The site on this AraC family transcriptional regulator from Cyanophyceae poses a mixed chemical problem. Its helices present aliphatic and aromatic side chains beside a cluster of arginines, and an adjoining loop exposes backbone groups. A binder has to cover the nonpolar surface without leaving the charged and polar groups buried and unpaired.

The target sequence, possibly a single domain of the protein, is: MKNTWQKILQLLIWQMLFISQFHFACTFKITTGKSLHCYLTQRRIKRAKVLLSVTQFAIAEVAYRIGFYNQSHFTAQFRKLTGVTPKQYRECL

The starting binder is a nanobody (VHH): QVKLEESGGGSVQTGGSLRLTCAASGRTEAIVVMGWFRQAPGKEREFVSGIDVDDGGTGYADSVKGRFTISRDNAKNTVDLQMNSLKPEDTAIYYCAALFVIFWPDGERIYLYWGQGTQVTVSS

All structures and effects on binding described here are predicted by computation, and none has been measured in a laboratory. Numbering is sequential along each chain and follows no antibody scheme. Each variant mutates the best design so far and is compared with it, and its mutations carry forward only where stated.

I31L/D54S is predicted to be damaging. In the starting binder, D54 in CDR2 forms salt bridges with target R43 and R47, and the backbone of I31 in CDR1 hydrogen-bonds to target R47. The variant cannot be placed reliably, so lost charge pairing is only a possible cause.

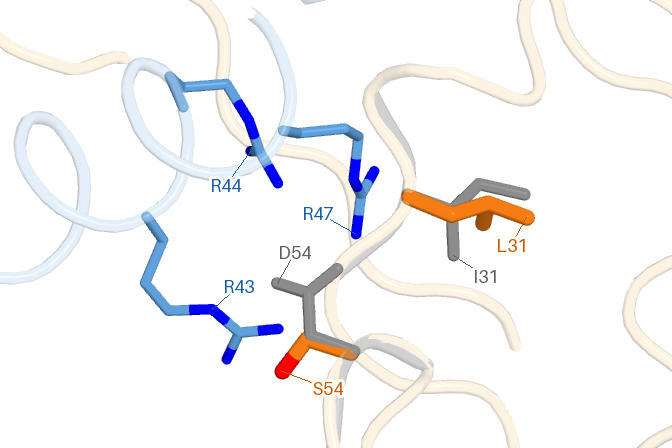
D54S and I31L near target R43, R44 and R47, with the variant laid onto the earlier pose, old side chains in gray, new ones in orange and target residues in blue. Only one of the repeated predictions is pictured each time, with dashes for its possible hydrogen bonds; a bond that most other predictions lack is treated as absent in the text.

With V32A/D52I/L112P, predicted affinity falls. Binder V32 originally rests against target I8, binder D52 pairs with target R43, and L112 in CDR3 meets target Q15. The mutations shrink a side chain, remove a charge and constrain the backbone, but the modelled complex is too uncertain to show which matters.

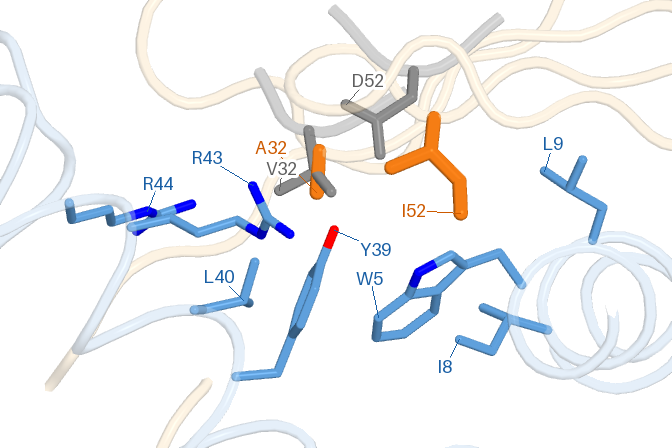
D52I and V32A with target I8, Y39 and R43.

L112R is predicted to be advantageous and is carried forward. Where leucine touched target Q15, arginine lies against target M16 and hydrogen-bonds to its backbone. A long side chain with a polar tip plausibly suits both roles. Elsewhere, the backbones of binder V101 and E108 gain hydrogen bonds to target R44 and Q21, respectively.

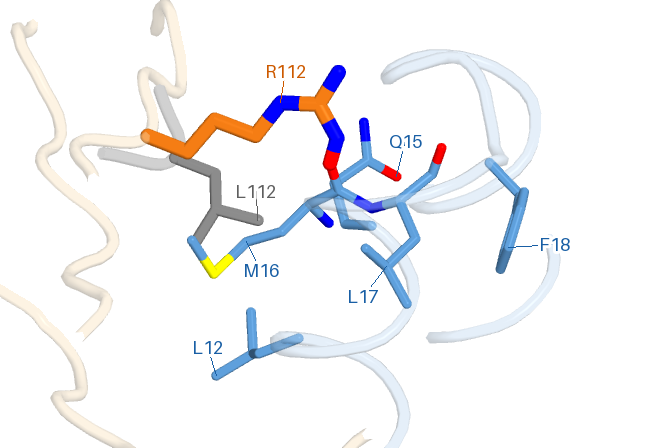
L112R beside target Q15, M16 and L17.

For V32L/V53S the predicted effect is positive, and both mutations are kept. Binder L32 retains the backbone hydrogen bond to target R43 and adds packing against target L40 and R43. Binder position 53 remains at the margin of the interface. The longer reach of leucine is the likelier explanation, although neither mutation is tested alone.

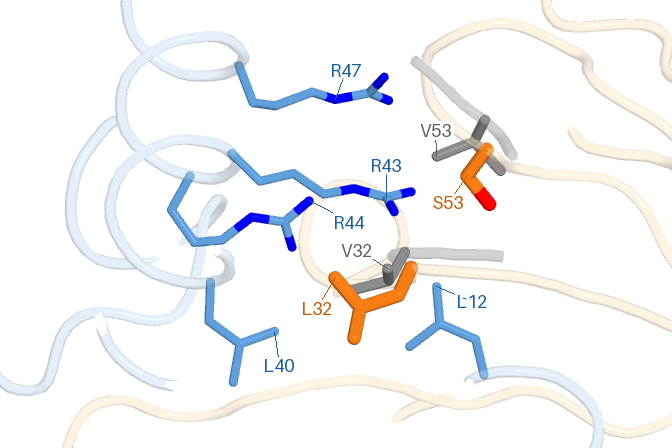
V32L and V53S near target L40, R43 and R47.

R27M/E29H/W104N is predicted to be tolerated, with no clear change, and is not adopted. Binder M27 still covers target Y64 but loses the hydrogen bond to its backbone. Binder H29 trades a salt bridge with target R65 for a hydrogen bond to target R47 and wider packing, while N104 in CDR3 largely releases target Y69. These gains and losses may cancel.

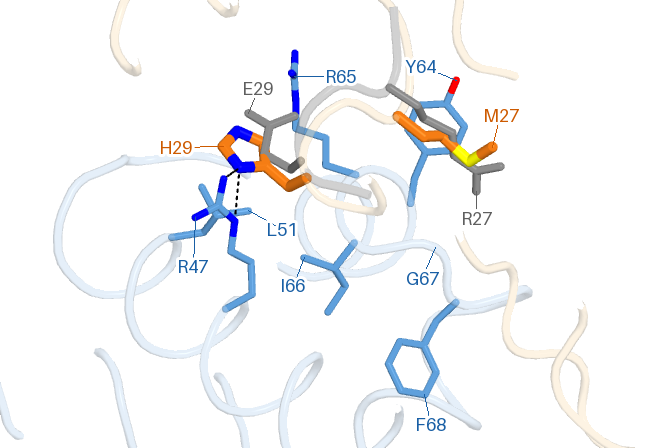
E29H and R27M with target R47, Y64 and R65.

Predicted affinity rises with D52Y/D54Y/F103L, which becomes the best design so far. The CDR2 aspartates give up their salt bridges to the arginine cluster. Instead, binder Y52 packs against target W5, L12 and Y39 and hydrogen-bonds to the last, while binder Y54 covers target L40 and R43 and hydrogen-bonds to target R44. Binder L103 preserves the backbone pairing with target G67 and Y69 and adds contact with target H37. Tyrosine may suit this mixed surface by offering both a ring and a hydroxyl, but the credit belongs to the mutations jointly.

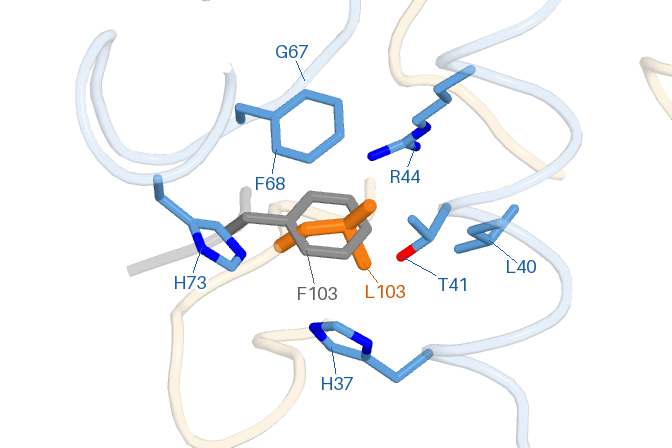
F103L among target H37, L40, T41, R44 and F68.

Y54G/L103Y has a negative predicted effect. Glycine leaves binder position 54 almost out of contact. Binder Y103 maintains the backbone pairing but exchanges target L40 and T41 for H73 and Q77, and the binder shifts on the site. Both mutations withdraw packing from target L40, which may explain the result.

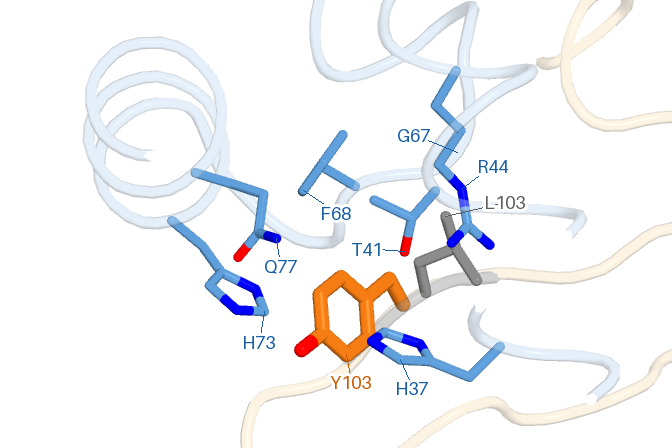
L103Y with target H37, T41, H73 and Q77.

Y54T/D55M/V101E is predicted to be severely damaging. Beforehand, binder Y54 and V101 both touch target L40, and binder D55 lies against target W5. No dependable arrangement emerges for the variant, though losing a ring and placing a carboxylate beside a leucine could both be costly.

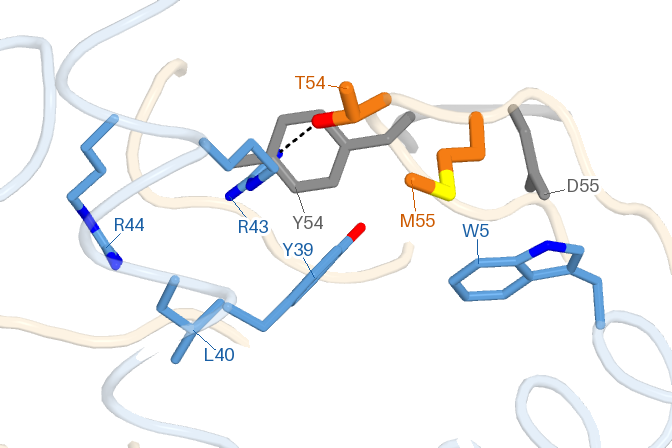
Y54T and D55M near target W5, L40 and R43.

Y52K/P105R lowers predicted affinity. Binder K52 keeps contact with target W5 but loses target L12 and Y39, including the hydrogen bond. Binder position 105 touches target H73 with either residue. The contacts suggest that the missing ring matters, although replacing proline may also loosen CDR3.

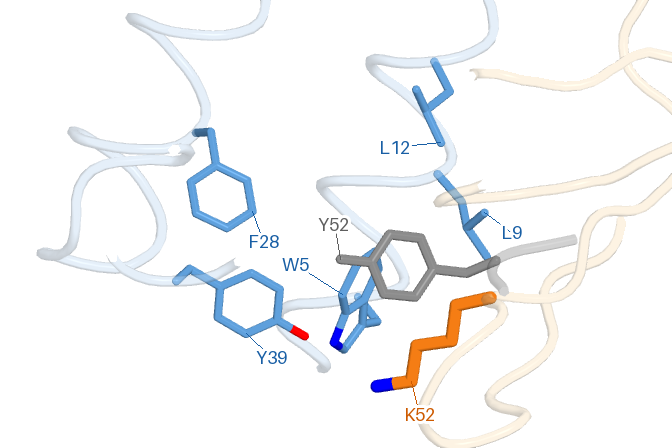
Y52K beside target W5, L12 and Y39.

T58F/R112V is predicted to be advantageous, and both mutations enter the best design so far. Binder F58 in CDR2 only grazes target Q6 and L9, much as threonine grazed the latter, and binder V112 keeps the packing against target M16. These contacts do not explain the gain.

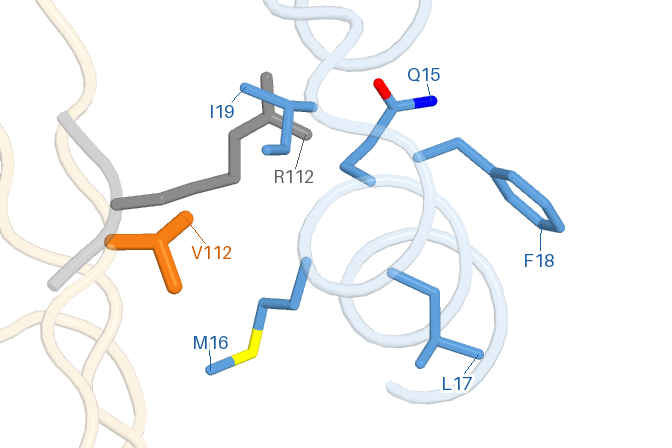
R112V beside target Q15, M16 and L17.

With E29D/L103Y/W104Y, predicted affinity falls sharply. Binder D29 preserves the salt bridge that glutamate now makes with target R47. Binder Y103 again leaves target L40 and T41, and binder Y104 stays on target Y69 but loses backbone hydrogen bonds to target H37 and H73. Since both phenylalanine and leucine fit at binder position 103, the added hydroxyl may be what displaces the side chain.

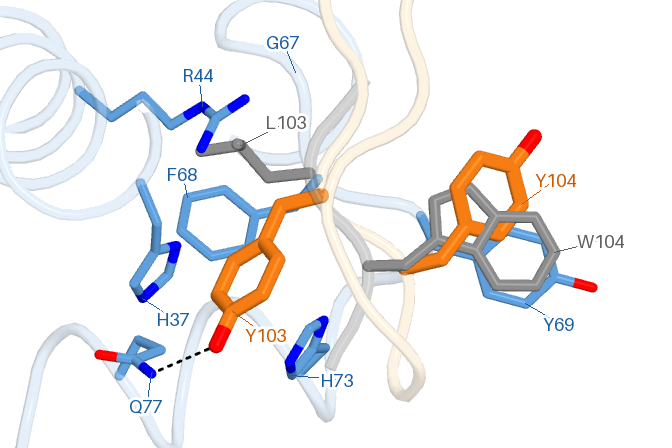
L103Y and W104Y with target H37, Y69, H73 and Q77.

The predicted effect of Y54R/D55R/F58V is strongly negative. Binder R54 loses the packing and hydrogen bond of tyrosine, and binder position 58 remains peripheral. Binder D55, which by this stage hydrogen-bonds to target Y39 and pairs with target R43, becomes an arginine with no lasting contact. Repulsion from the target's arginines is a reasonable inference. The binder also moves, losing framework contacts with target I13 and L17.

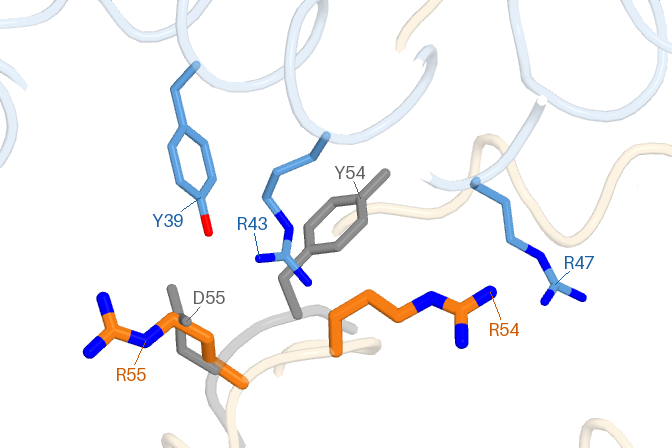
Y54R and D55R near target Y39, R43 and R47, with the old binder laid onto the new pose.

E29D/Y52D/I110S is predicted to be damaging. Binder D29 still pairs with target R47, but binder D52 no longer reaches target L9. S110 in CDR3 holds its backbone hydrogen bond to target Q21 while losing target F24. The small polar replacements probably leave nonpolar surface uncovered.

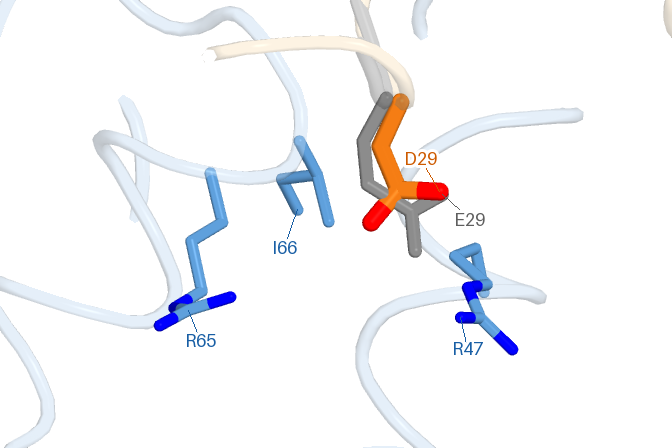
E29D with target R47, R65 and I66.

V101T/R109Y brings a large fall in predicted affinity. Binder T101 still touches target L40, and its hydrogen bond to target R44 now comes from the side chain instead of the backbone. Binder position 109 only brushes target Q21, before and after. These modest changes hardly account for the fall, but losses elsewhere may contribute, including binder A30's backbone hydrogen bond to target R44 and binder Y54's packing against target L40.

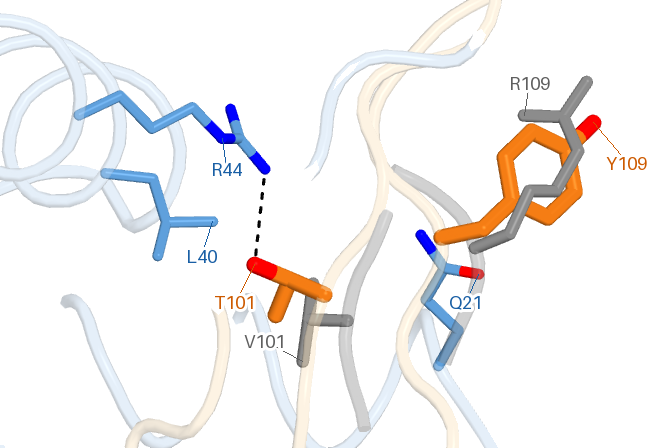
V101T and R109Y with target Q21, L40 and R44.

For R27K/I51F/Y54W the predicted effect is strongly negative. Binder K27 lacks the hydrogen bonds of arginine to the backbone of target Y64 and F68, and binder F51 loses a marginal contact with target L9. Binder W54 settles against target L12 and Y39, giving up target L40 and the hydrogen bond to target R44. The larger ring may not fit where tyrosine sits.

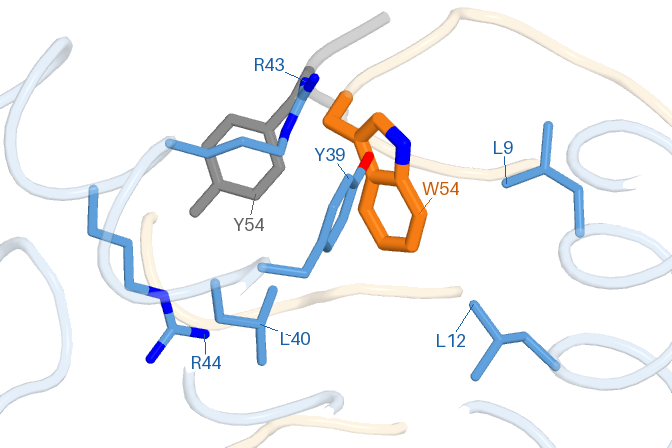
Y54W among target L12, Y39, L40, R43 and R44.

R27T/F58M/L99F is predicted to be highly damaging. Binder T27 loses the hydrogen bonds to the target backbone, and binder M58 makes no persistent contact. L99 in CDR3 packs against target M16 and F24, whereas phenylalanine holds neither, suggesting a shape mismatch. Binder D55 also loses its bonds to target Y39 and R43.

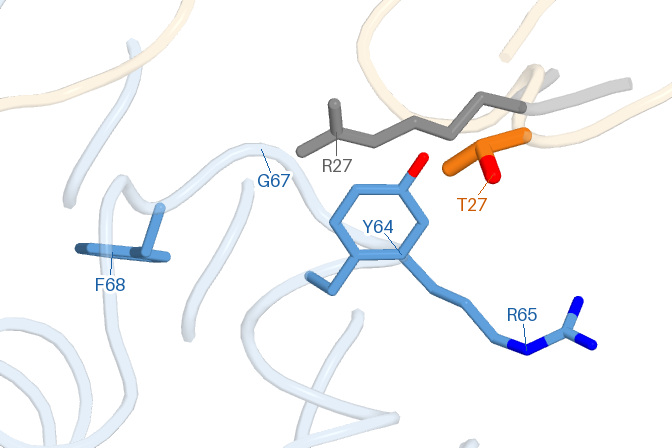
R27T beside target Y64, G67 and F68.

Predicted affinity falls with the reversion F58T. Either residue only skims target Q6 and L9, yet with threonine, binder D55 loses its hydrogen bond to target Y39 and its salt bridge with target R43. This single mutation isolates a predicted benefit of binder F58, which may act indirectly by supporting the shape of CDR2.

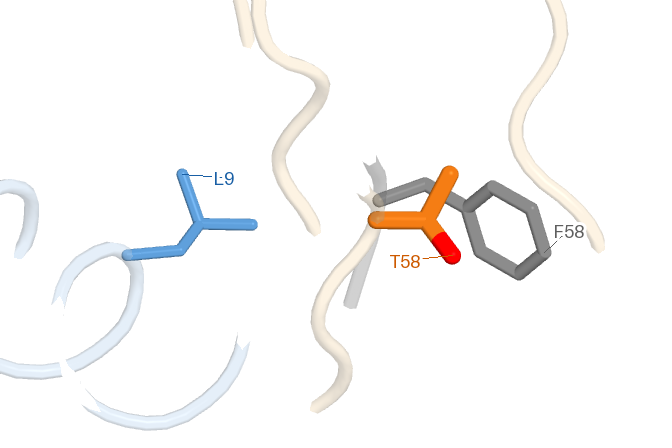
F58T near target L9.

The best design overall is the one reached with T58F/R112V. It carries V32L/D52Y/V53S/D54Y/T58F/F103L/L112V relative to the start, its predicted affinity is far higher, and its interface is modelled with confidence.

Its sequence is: QVKLEESGGGSVQTGGSLRLTCAASGRTEAILVMGWFRQAPGKEREFVSGIYSYDGGFGYADSVKGRFTISRDNAKNTVDLQMNSLKPEDTAIYYCAALFVILWPDGERIYVYWGQGTQVTVSS

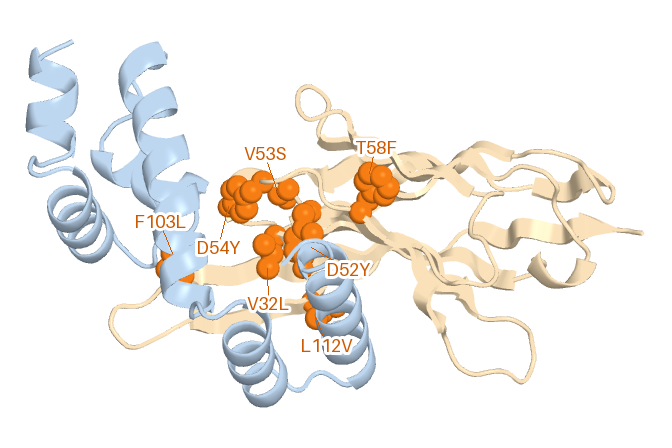
The whole final complex, with the target in pale blue, the binder in pale orange and side chains that differ from the start as orange spheres.

The predictions favor a binder that covers this target's nonpolar surface while supplying polar partners to its arginines. In CDR2, that means Y52 against target W5 and L9, Y54 across target L40, R43 and R44, an acidic D55 facing target R43, and F58 at the edge. In CDR3, they favor aliphatic side chains: L99 and I110 at target F24, V101 and L103 at target L40, and V112 at target M16, a contact that arginine also provides. The backbone of binder L103 pairs with target G67 and Y69. In CDR1, R27 bonds to the target backbone and E29 pairs with target R47, although methionine and histidine are tolerated there in one earlier variant. Framework F37, R45 and F47 cover the patch formed by target I13, M16 and L17.

The predictions disfavor positive charge at binder positions 54 and 55, replacing either Y52 or Y54, polar residues at 101 and 110, tyrosine at 103, phenylalanine at 99 and threonine at 58. Only the last is tested alone, so the others remain inferences from combined mutations.